# Side-chain swaps in a minibinder against a Nocardia DUF4873 domain-containing protein

Target, the DUF4873 domain-containing protein from Nocardia: MIELPAELVPAPDYSGPAVLDVPGAEVPVRVTLSGHLDPIDGRFHWYGRVTADPGVELPDPGRGQVTLILPDGAAAAGRLQERDPWGNLRIVGLGAPPFASGNR

Starting binder: PMSKREYAEEIIRLAEEFLRDNPGKSEKLRRYAERVISFIRRKMETDPEYVETFDEENLLEFKEILAEQ

Folding the sequences together gives this model.
Amino acid sequence: MIELPAELVPAPDYSGPAVLDVPGAEVPVRVTLSGHLDPIDGRFHWYGRVTADPGVELPDPGRGQVTLILPDGAAAAGRLQERDPWGNLRIVGLGAPPFASGNR
Amino acid sequence: PMSKREYAEEIIRLAEEFLRDNPGKSEKLRRYAERVISFIRRKMETDPEYVETFDEENLLEFKEILAEQ
Repeated sequence: MIELPAELVPAPDYSGPAVLDVPGAEVPVRVTLSGHLDPIDGRFHWYGRVTADPGVELPDPGRGQVTLILPDGAAAAGRLQERDPWGNLRIVGLGAPPFASGNR
Repeated sequence: PMSKREYAEEIIRLAEEFLRDNPGKSEKLRRYAERVISFIRRKMETDPEYVETFDEENLLEFKEILAEQ
């Protein structure tokens, strides 16, 4: 019988501002990122929601790989996924994430 | 706290309930709800990493959109 405080419940590995670097533009965004080590392929998979402030246009997912840059300058390559019906993008990546989860 | 899959499933459940309870709502809002259901079901079948990107904010945003109409 274990009841944990709410702050001990799993939370995203990063939630906050970021820059989405695509060819021809650097787009200010907010991201909520998480990840896990996949036991089937042995690689770290990371993913999240990408949202923009009103008036900021998110790039289309068909532009190939993008770079996600966090405020401390850490960056990782990812792929944009199909925009959801309420206008947000998703991003996924393999390997080292831009956040400090799973870092030794 | 709900898992990512459970957030996606709850959004579907709310959209289906909305459509059942509001058959006379505007065509635009009904089509939106249908697109949400189709989108999420397709991702559950074909793109499990996408499903891992659902969260509580998605659920709350969806509830707000339905409530505004």

All structures and binding outcomes here are computed predictions, and none has been checked by experiment.

## Round 1: N58P

Should N58P be adopted, the target is predicted to be held more weakly. In the reference, here the starting design, N58 of helix 4 lies against target R49 and hydrogen-bonds to target R90. Proline cannot make that side-chain bond, but the variant has no reliable pose, so the cause is uncertain.

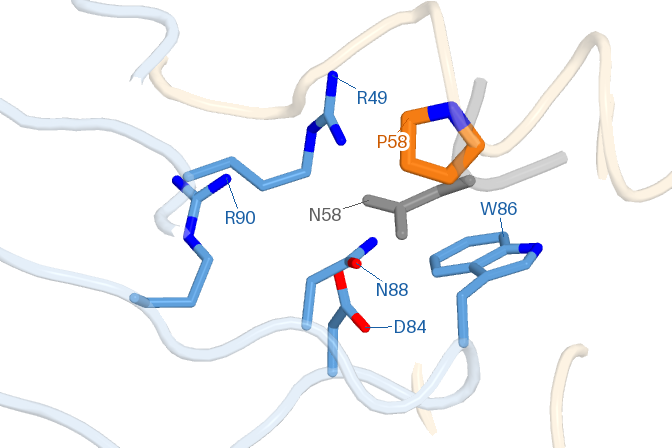
N58P near target R49, W86 and R90, with the old side chain gray, the new one orange and target residues blue. Throughout, dashed lines are the polar contacts of just the one model drawn; a bond that most other predictions lack is treated as absent in the text.

## Round 2: E57Y

There is reason to expect that E57Y makes binding weaker. E57, also in helix 4, forms a salt bridge with target R49. Tyrosine removes the negative charge, a plausible cause, though the new contacts cannot be modelled with confidence.

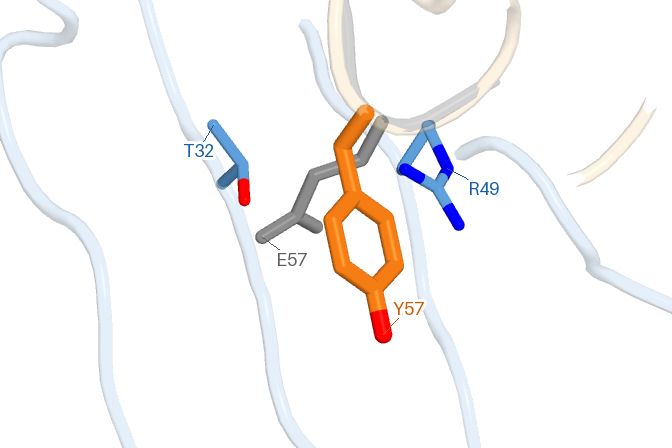
E57Y laid onto the reference pose, near target T32 and R49.

## Round 3: E61L

The E61L variant looks, in prediction, like a far worse binder than the reference. E61 of helix 4 pairs with target R49, hydrogen-bonds to N88 and rests against W86. Leucine could suit the tryptophan but offers neither polar partner anything, which may be why no dependable pose emerges.

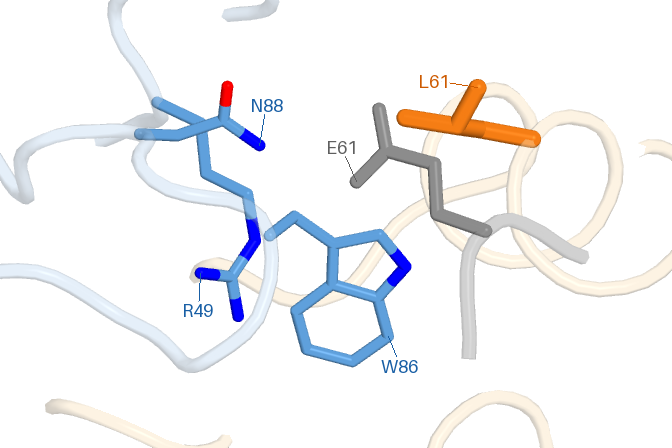
E61L beside target R49, W86 and N88.

## Round 4: E52D

E52D probably impairs binding, according to the prediction. E52 of helix 3 leans on target Y47. Aspartate keeps the charge but is one methylene shorter, so charge alone appears insufficient here. The variant's placement is uncertain.

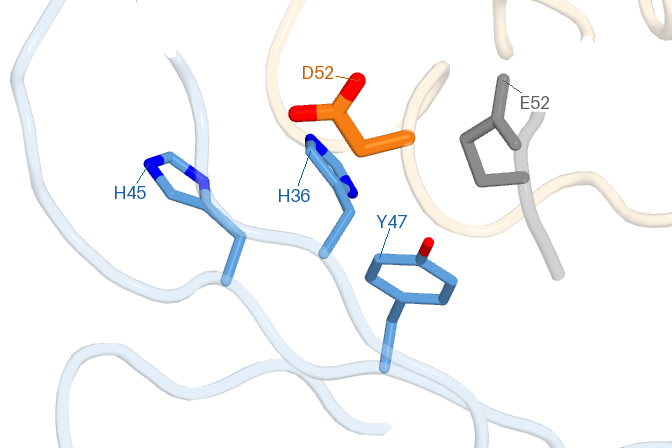
E52D near target H36, H45 and Y47.

## Round 5: P1S/E52R

Once P1S/E52R is made, the predicted interaction is undermined. The binder's terminal P1 only grazes target V9, while arginine reverses the charge next to target Y47. No trustworthy pose results, and the two swaps cannot be judged separately.

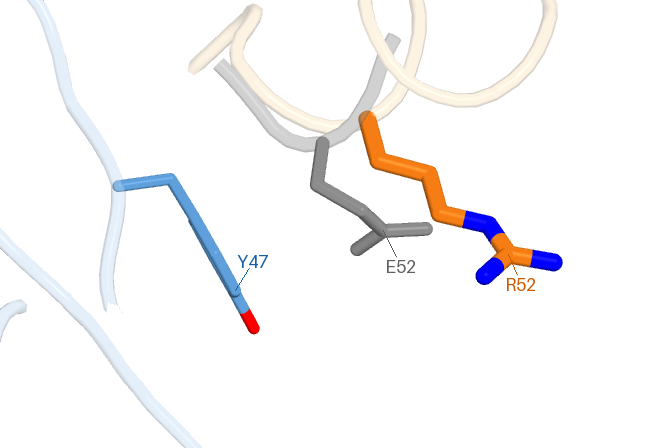
E52R beside target Y47.

## Round 6: R42K/E52R

The computed effect of R42K/E52R on binding is detrimental. R42 of helix 2 forms a salt bridge with target E82, which lysine could in principle retain. With the pose again unsettled, the recurring E52R is a suspect, but it has not been tested alone.

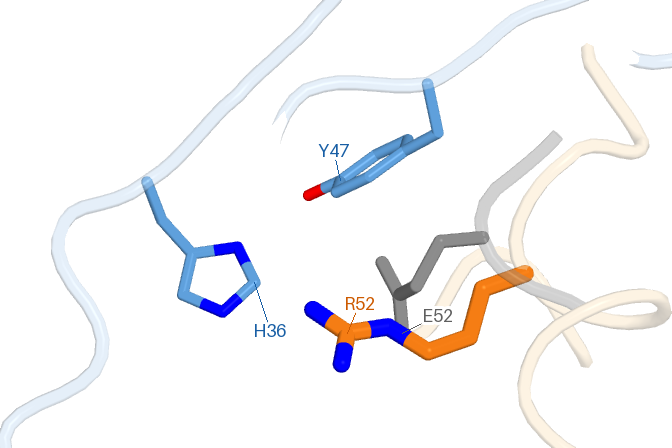
E52R near target H36 and Y47.

## Round 7: Y7F/N58P

Should Y7F/N58P be adopted, the hold on the target is expected to loosen. Y7 of helix 1 has no lasting contact with the target. As with N58P alone, the asparagine that bonds to target R90 is gone and the binder cannot be placed reliably.

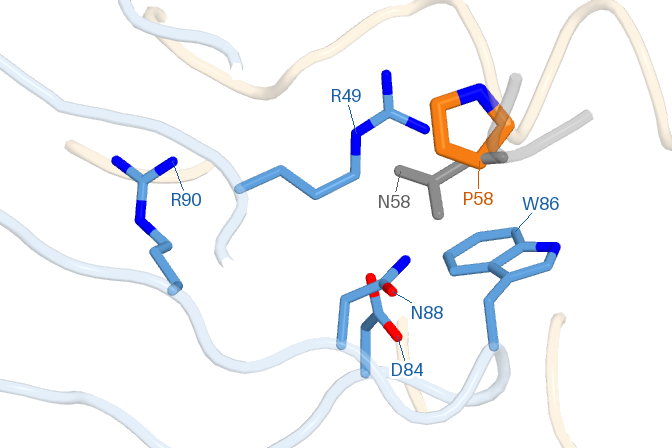
N58P among target R49, D84, W86, N88 and R90.

## Round 8: R42H/N58F

There is reason to expect that R42H/N58F makes binding much weaker. Histidine is shorter than arginine and mostly neutral, a poor partner for target E82. Phenylalanine brings a bulky ring to the space by target R49 and R90. Either could contribute, and no firm pose distinguishes them.

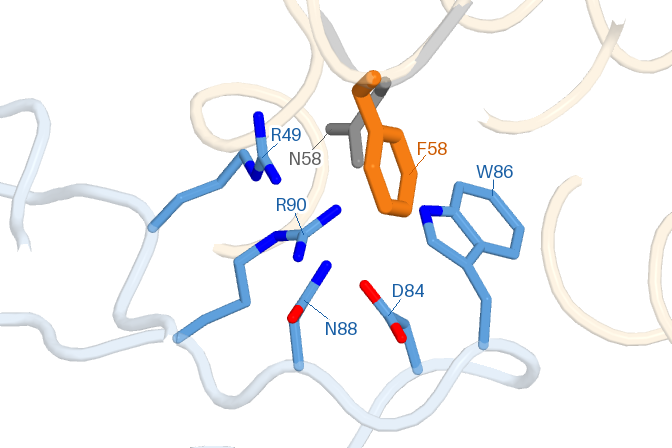
N58F laid onto the reference pose, near target R49, W86 and R90.

## Round 9: K4S/E52F

The K4S/E52F variant is modelled as a far worse binder than the reference. K4 of helix 1 merely brushes target S34. A phenylalanine at 52 might seem a natural neighbour for target Y47, but no credible pose supports that pairing, and neither swap is isolated.

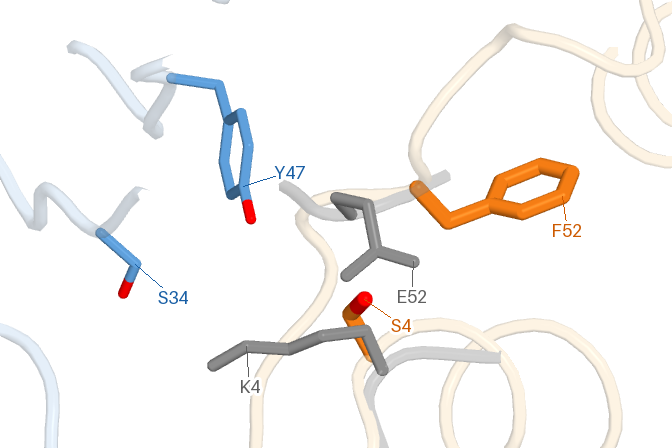
K4S/E52F laid onto the reference pose, near target S34 and Y47.

## Round 10: E57I

E57I is predicted to impair binding severely, and its pose is unresolved. Like tyrosine, isoleucine gives up the salt bridge to target R49, so both results suggest that position 57 needs its acid. Branching close to the backbone may also suit the helix poorly.

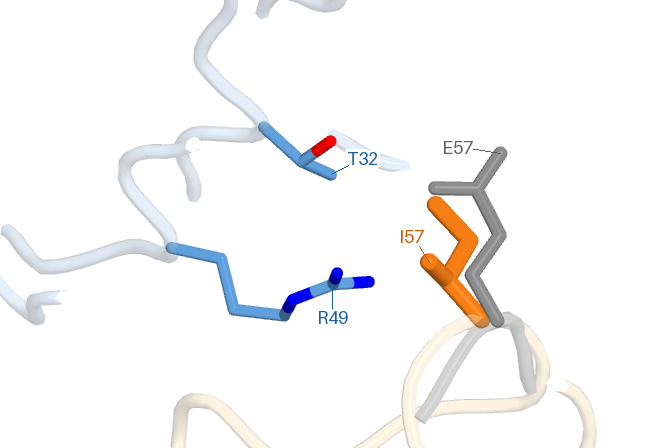
E57I laid onto the reference pose, near target T32 and R49.

## Round 11: N58P/E64Q

Once N58P/E64Q is made, the predicted interaction is strengthened, and this variant becomes the reference. The binder shifts, and P58 now rests against target R90. Binder K4 gains packing and a hydrogen bond with target Y47, and binder E49 a salt bridge with target R79. In exchange, binder Y50 loses its bond to the target's E82 backbone and its packing on R90, and binder T53 loses its bond to R90.

N58P fares worse alone and with Y7F, so E64Q makes the difference in this setting. Yet position 64, in helix 4, has no steady target contact as either residue, and the contacts do not explain its effect. They do suggest that the N58 hydrogen bond is dispensable.

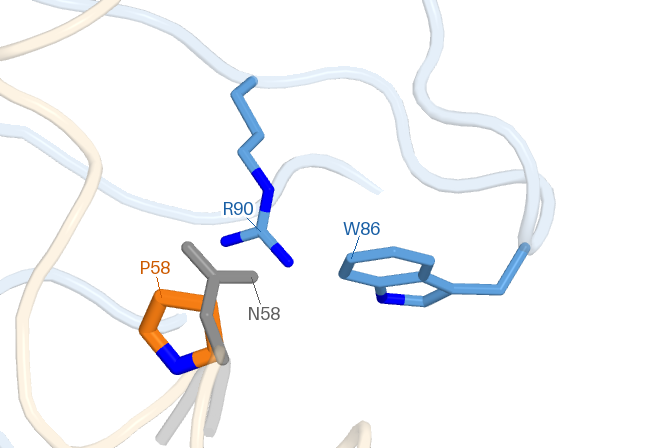
N58P near target W86 and R90, with the old binder laid onto the new pose.

## Round 12: V36I/E61K

The predicted effect of V36I/E61K on binding is strongly detrimental. V36 of helix 2 fits against target P85 and W86, where isoleucine adds bulk. Binder E61 now pairs with both target R49 and R90 and hydrogen-bonds to W86 and N88. Lysine there would plausibly repel the arginines, although the uncertain pose and the second swap leave this unproven.

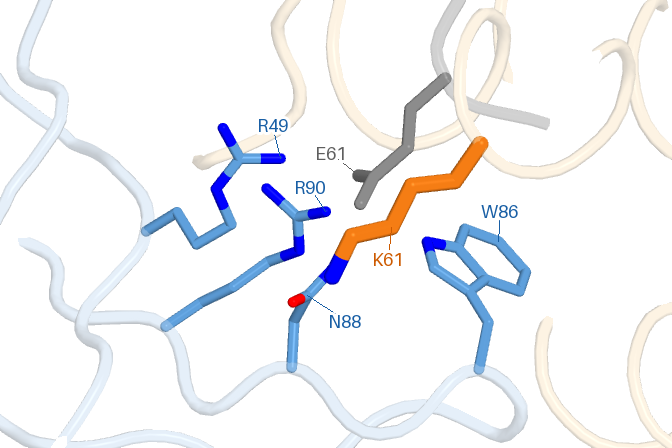
E61K laid onto the reference pose, among target R49, W86, N88 and R90.

## Round 13: E56W/I65W

Should E56W/I65W be adopted, the target is predicted to be held far more weakly. These helix 4 positions lie against target P10 and W86, respectively. Two tryptophans may be more than the contacts can accommodate, but there is no well-defined pose to check.

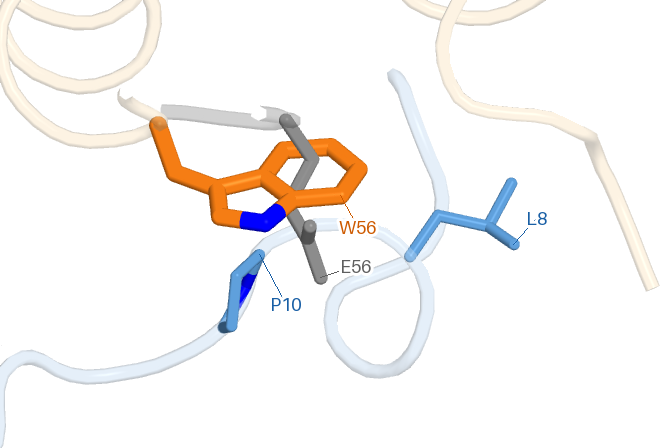
E56W near target L8 and P10.

## Round 14: R35G/E52Q

There is reason to expect that R35G/E52Q makes binding far weaker. R35 of helix 2 only skims target P85, but glycine tends to destabilize helices. Binder E52, now against target H45, keeps its length and loses its charge. The pose is unreliable, and either swap could be responsible.

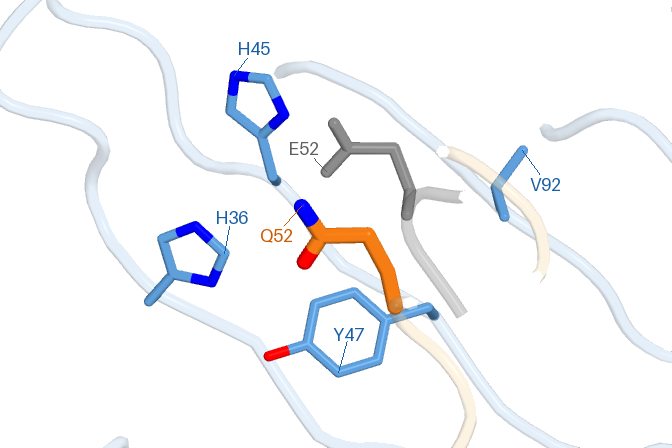
E52Q near target H36, H45, Y47 and V92.

## Round 15: R35K

The R35K variant looks, by computation, like a far worse binder than the reference, and it cannot be positioned with confidence. Lysine preserves the charge and suits a helix, which hints that arginine itself matters. Its faint contact with target P85 does not explain so large a loss.

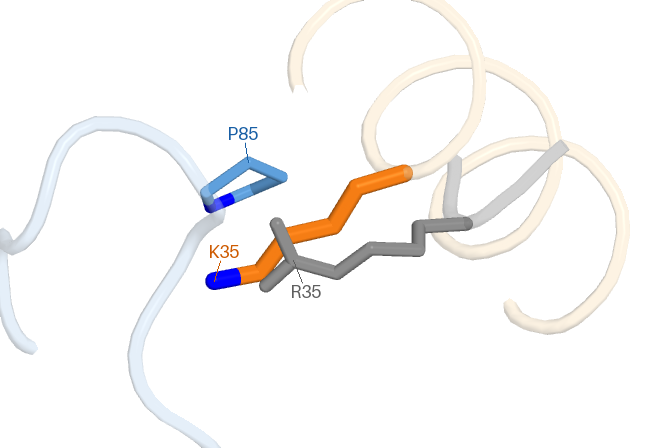
R35K beside target P85.

## Round 16: E56P

E56P is expected to impair binding sharply. E56 sits at the start of helix 4, against target P10. Proline removes the long, charged side chain and constrains the backbone. Either change could matter, and no settled pose shows which.

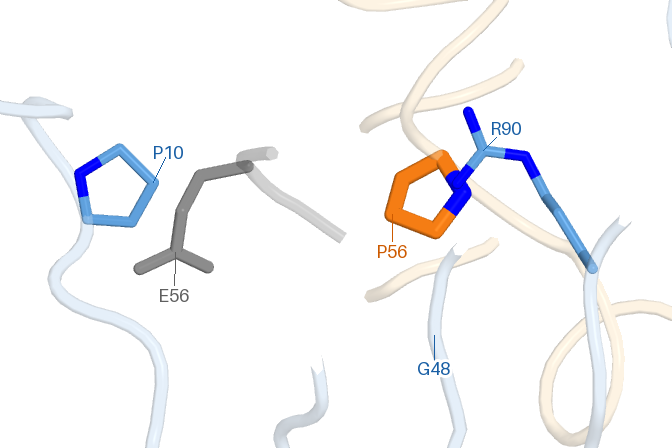
E56P laid onto the reference pose, near target P10, G48 and R90.

## Round 17: T53W/E61L

Once T53W/E61L is made, the modelled interaction is badly undermined and the pose becomes doubtful. T53 of helix 3 tucks against target R90, where tryptophan may not fit. E61L was already very costly alone in the starting design, so the loss says little about T53W.

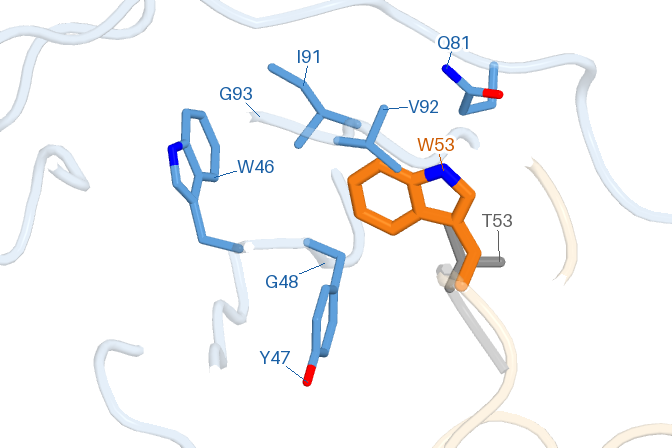
T53W laid onto the reference pose, near target Y47, G48, Q81 and V92.

## Round 18: Y32L

The predicted effect of Y32L on binding is strongly favorable, and it joins N58P/E64Q in the reference. Y32 of helix 2 lies against target W86, whereas L32 meets both P85 and W86. The smaller aliphatic side chain plausibly fits this nonpolar loop surface better.

The binder shifts again. Its E49 hydrogen-bonds to target H45, Y50 returns to target R90, and T53 settles against target Y47. The K4 contacts with target Y47 and the E49 bridge to target R79 disappear, so the gain may reflect the whole repositioning.

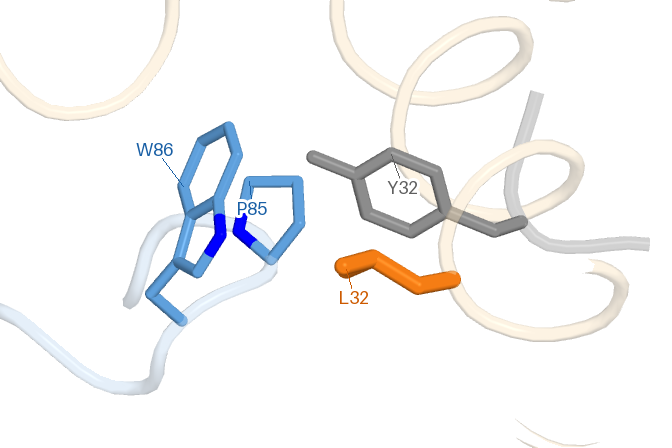
Y32L beside target P85 and W86.

## Round 19: R35K

Should R35K be adopted in this reference, the target is expected to be held much more weakly. Binder R35 now hydrogen-bonds to the backbone of target P85, while lysine scarcely reaches that residue and the pose moves. Arginine's longer reach and guanidinium group may be what counts, although the lost bond cannot explain round 15, where it was absent to begin with.

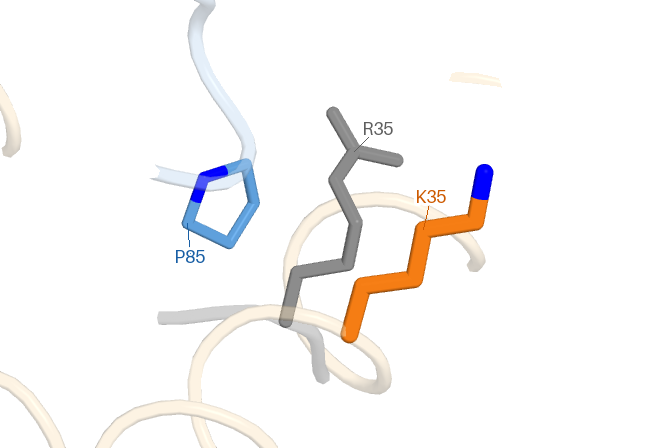
R35K next to target P85.

## The final design

The best design carries Y32L/N58P/E64Q. It is predicted to bind far better than the start, with a confidently modelled interface.

Final binder: PMSKREYAEEIIRLAEEFLRDNPGKSEKLRRLAERVISFIRRKMETDPEYVETFDEEPLLEFKQILAEQ

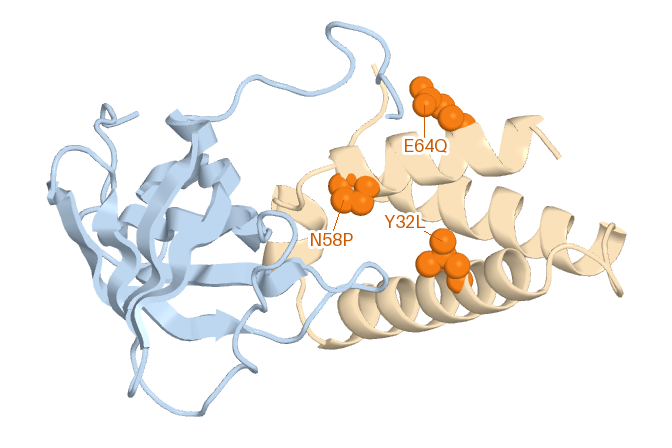
The final complex, with the target pale blue, the binder pale orange and side chains that differ from the start as orange spheres.

## What this target wants from a binder

The predictions favor nonpolar cover for the target's P85 and W86 loop. Binder L32 and V36 meet both residues, F39 lies along target E82, D84 and P85, and P58, L59 and F62 gather around W86. Leucine is preferred to tyrosine at 32, while proline at 58 is favored only in the company of E64Q. Nearby in the binder, L60 rests on target L8.

Around this patch, the predictions favor matched polar partners. The binder's acidic D55 and E57 pair with target R49, its R42 pairs with target E82, and its R35 bonds to the target's P85 backbone. In helix 3, E49 bonds to target H45, Y50 lies against target R90, and T53 bonds to R90 while touching Y47.

The swaps to avoid, by prediction, are lysine at 35, proline at 56 and uncharged replacements for E57. Glutamate also appears worth keeping at 52 and 61, since every variant altering either fares worse, although neither is among the final design's main contacts. Added aromatic bulk never helps in these rounds, but it mostly arrives with another swap, so that warning is less certain.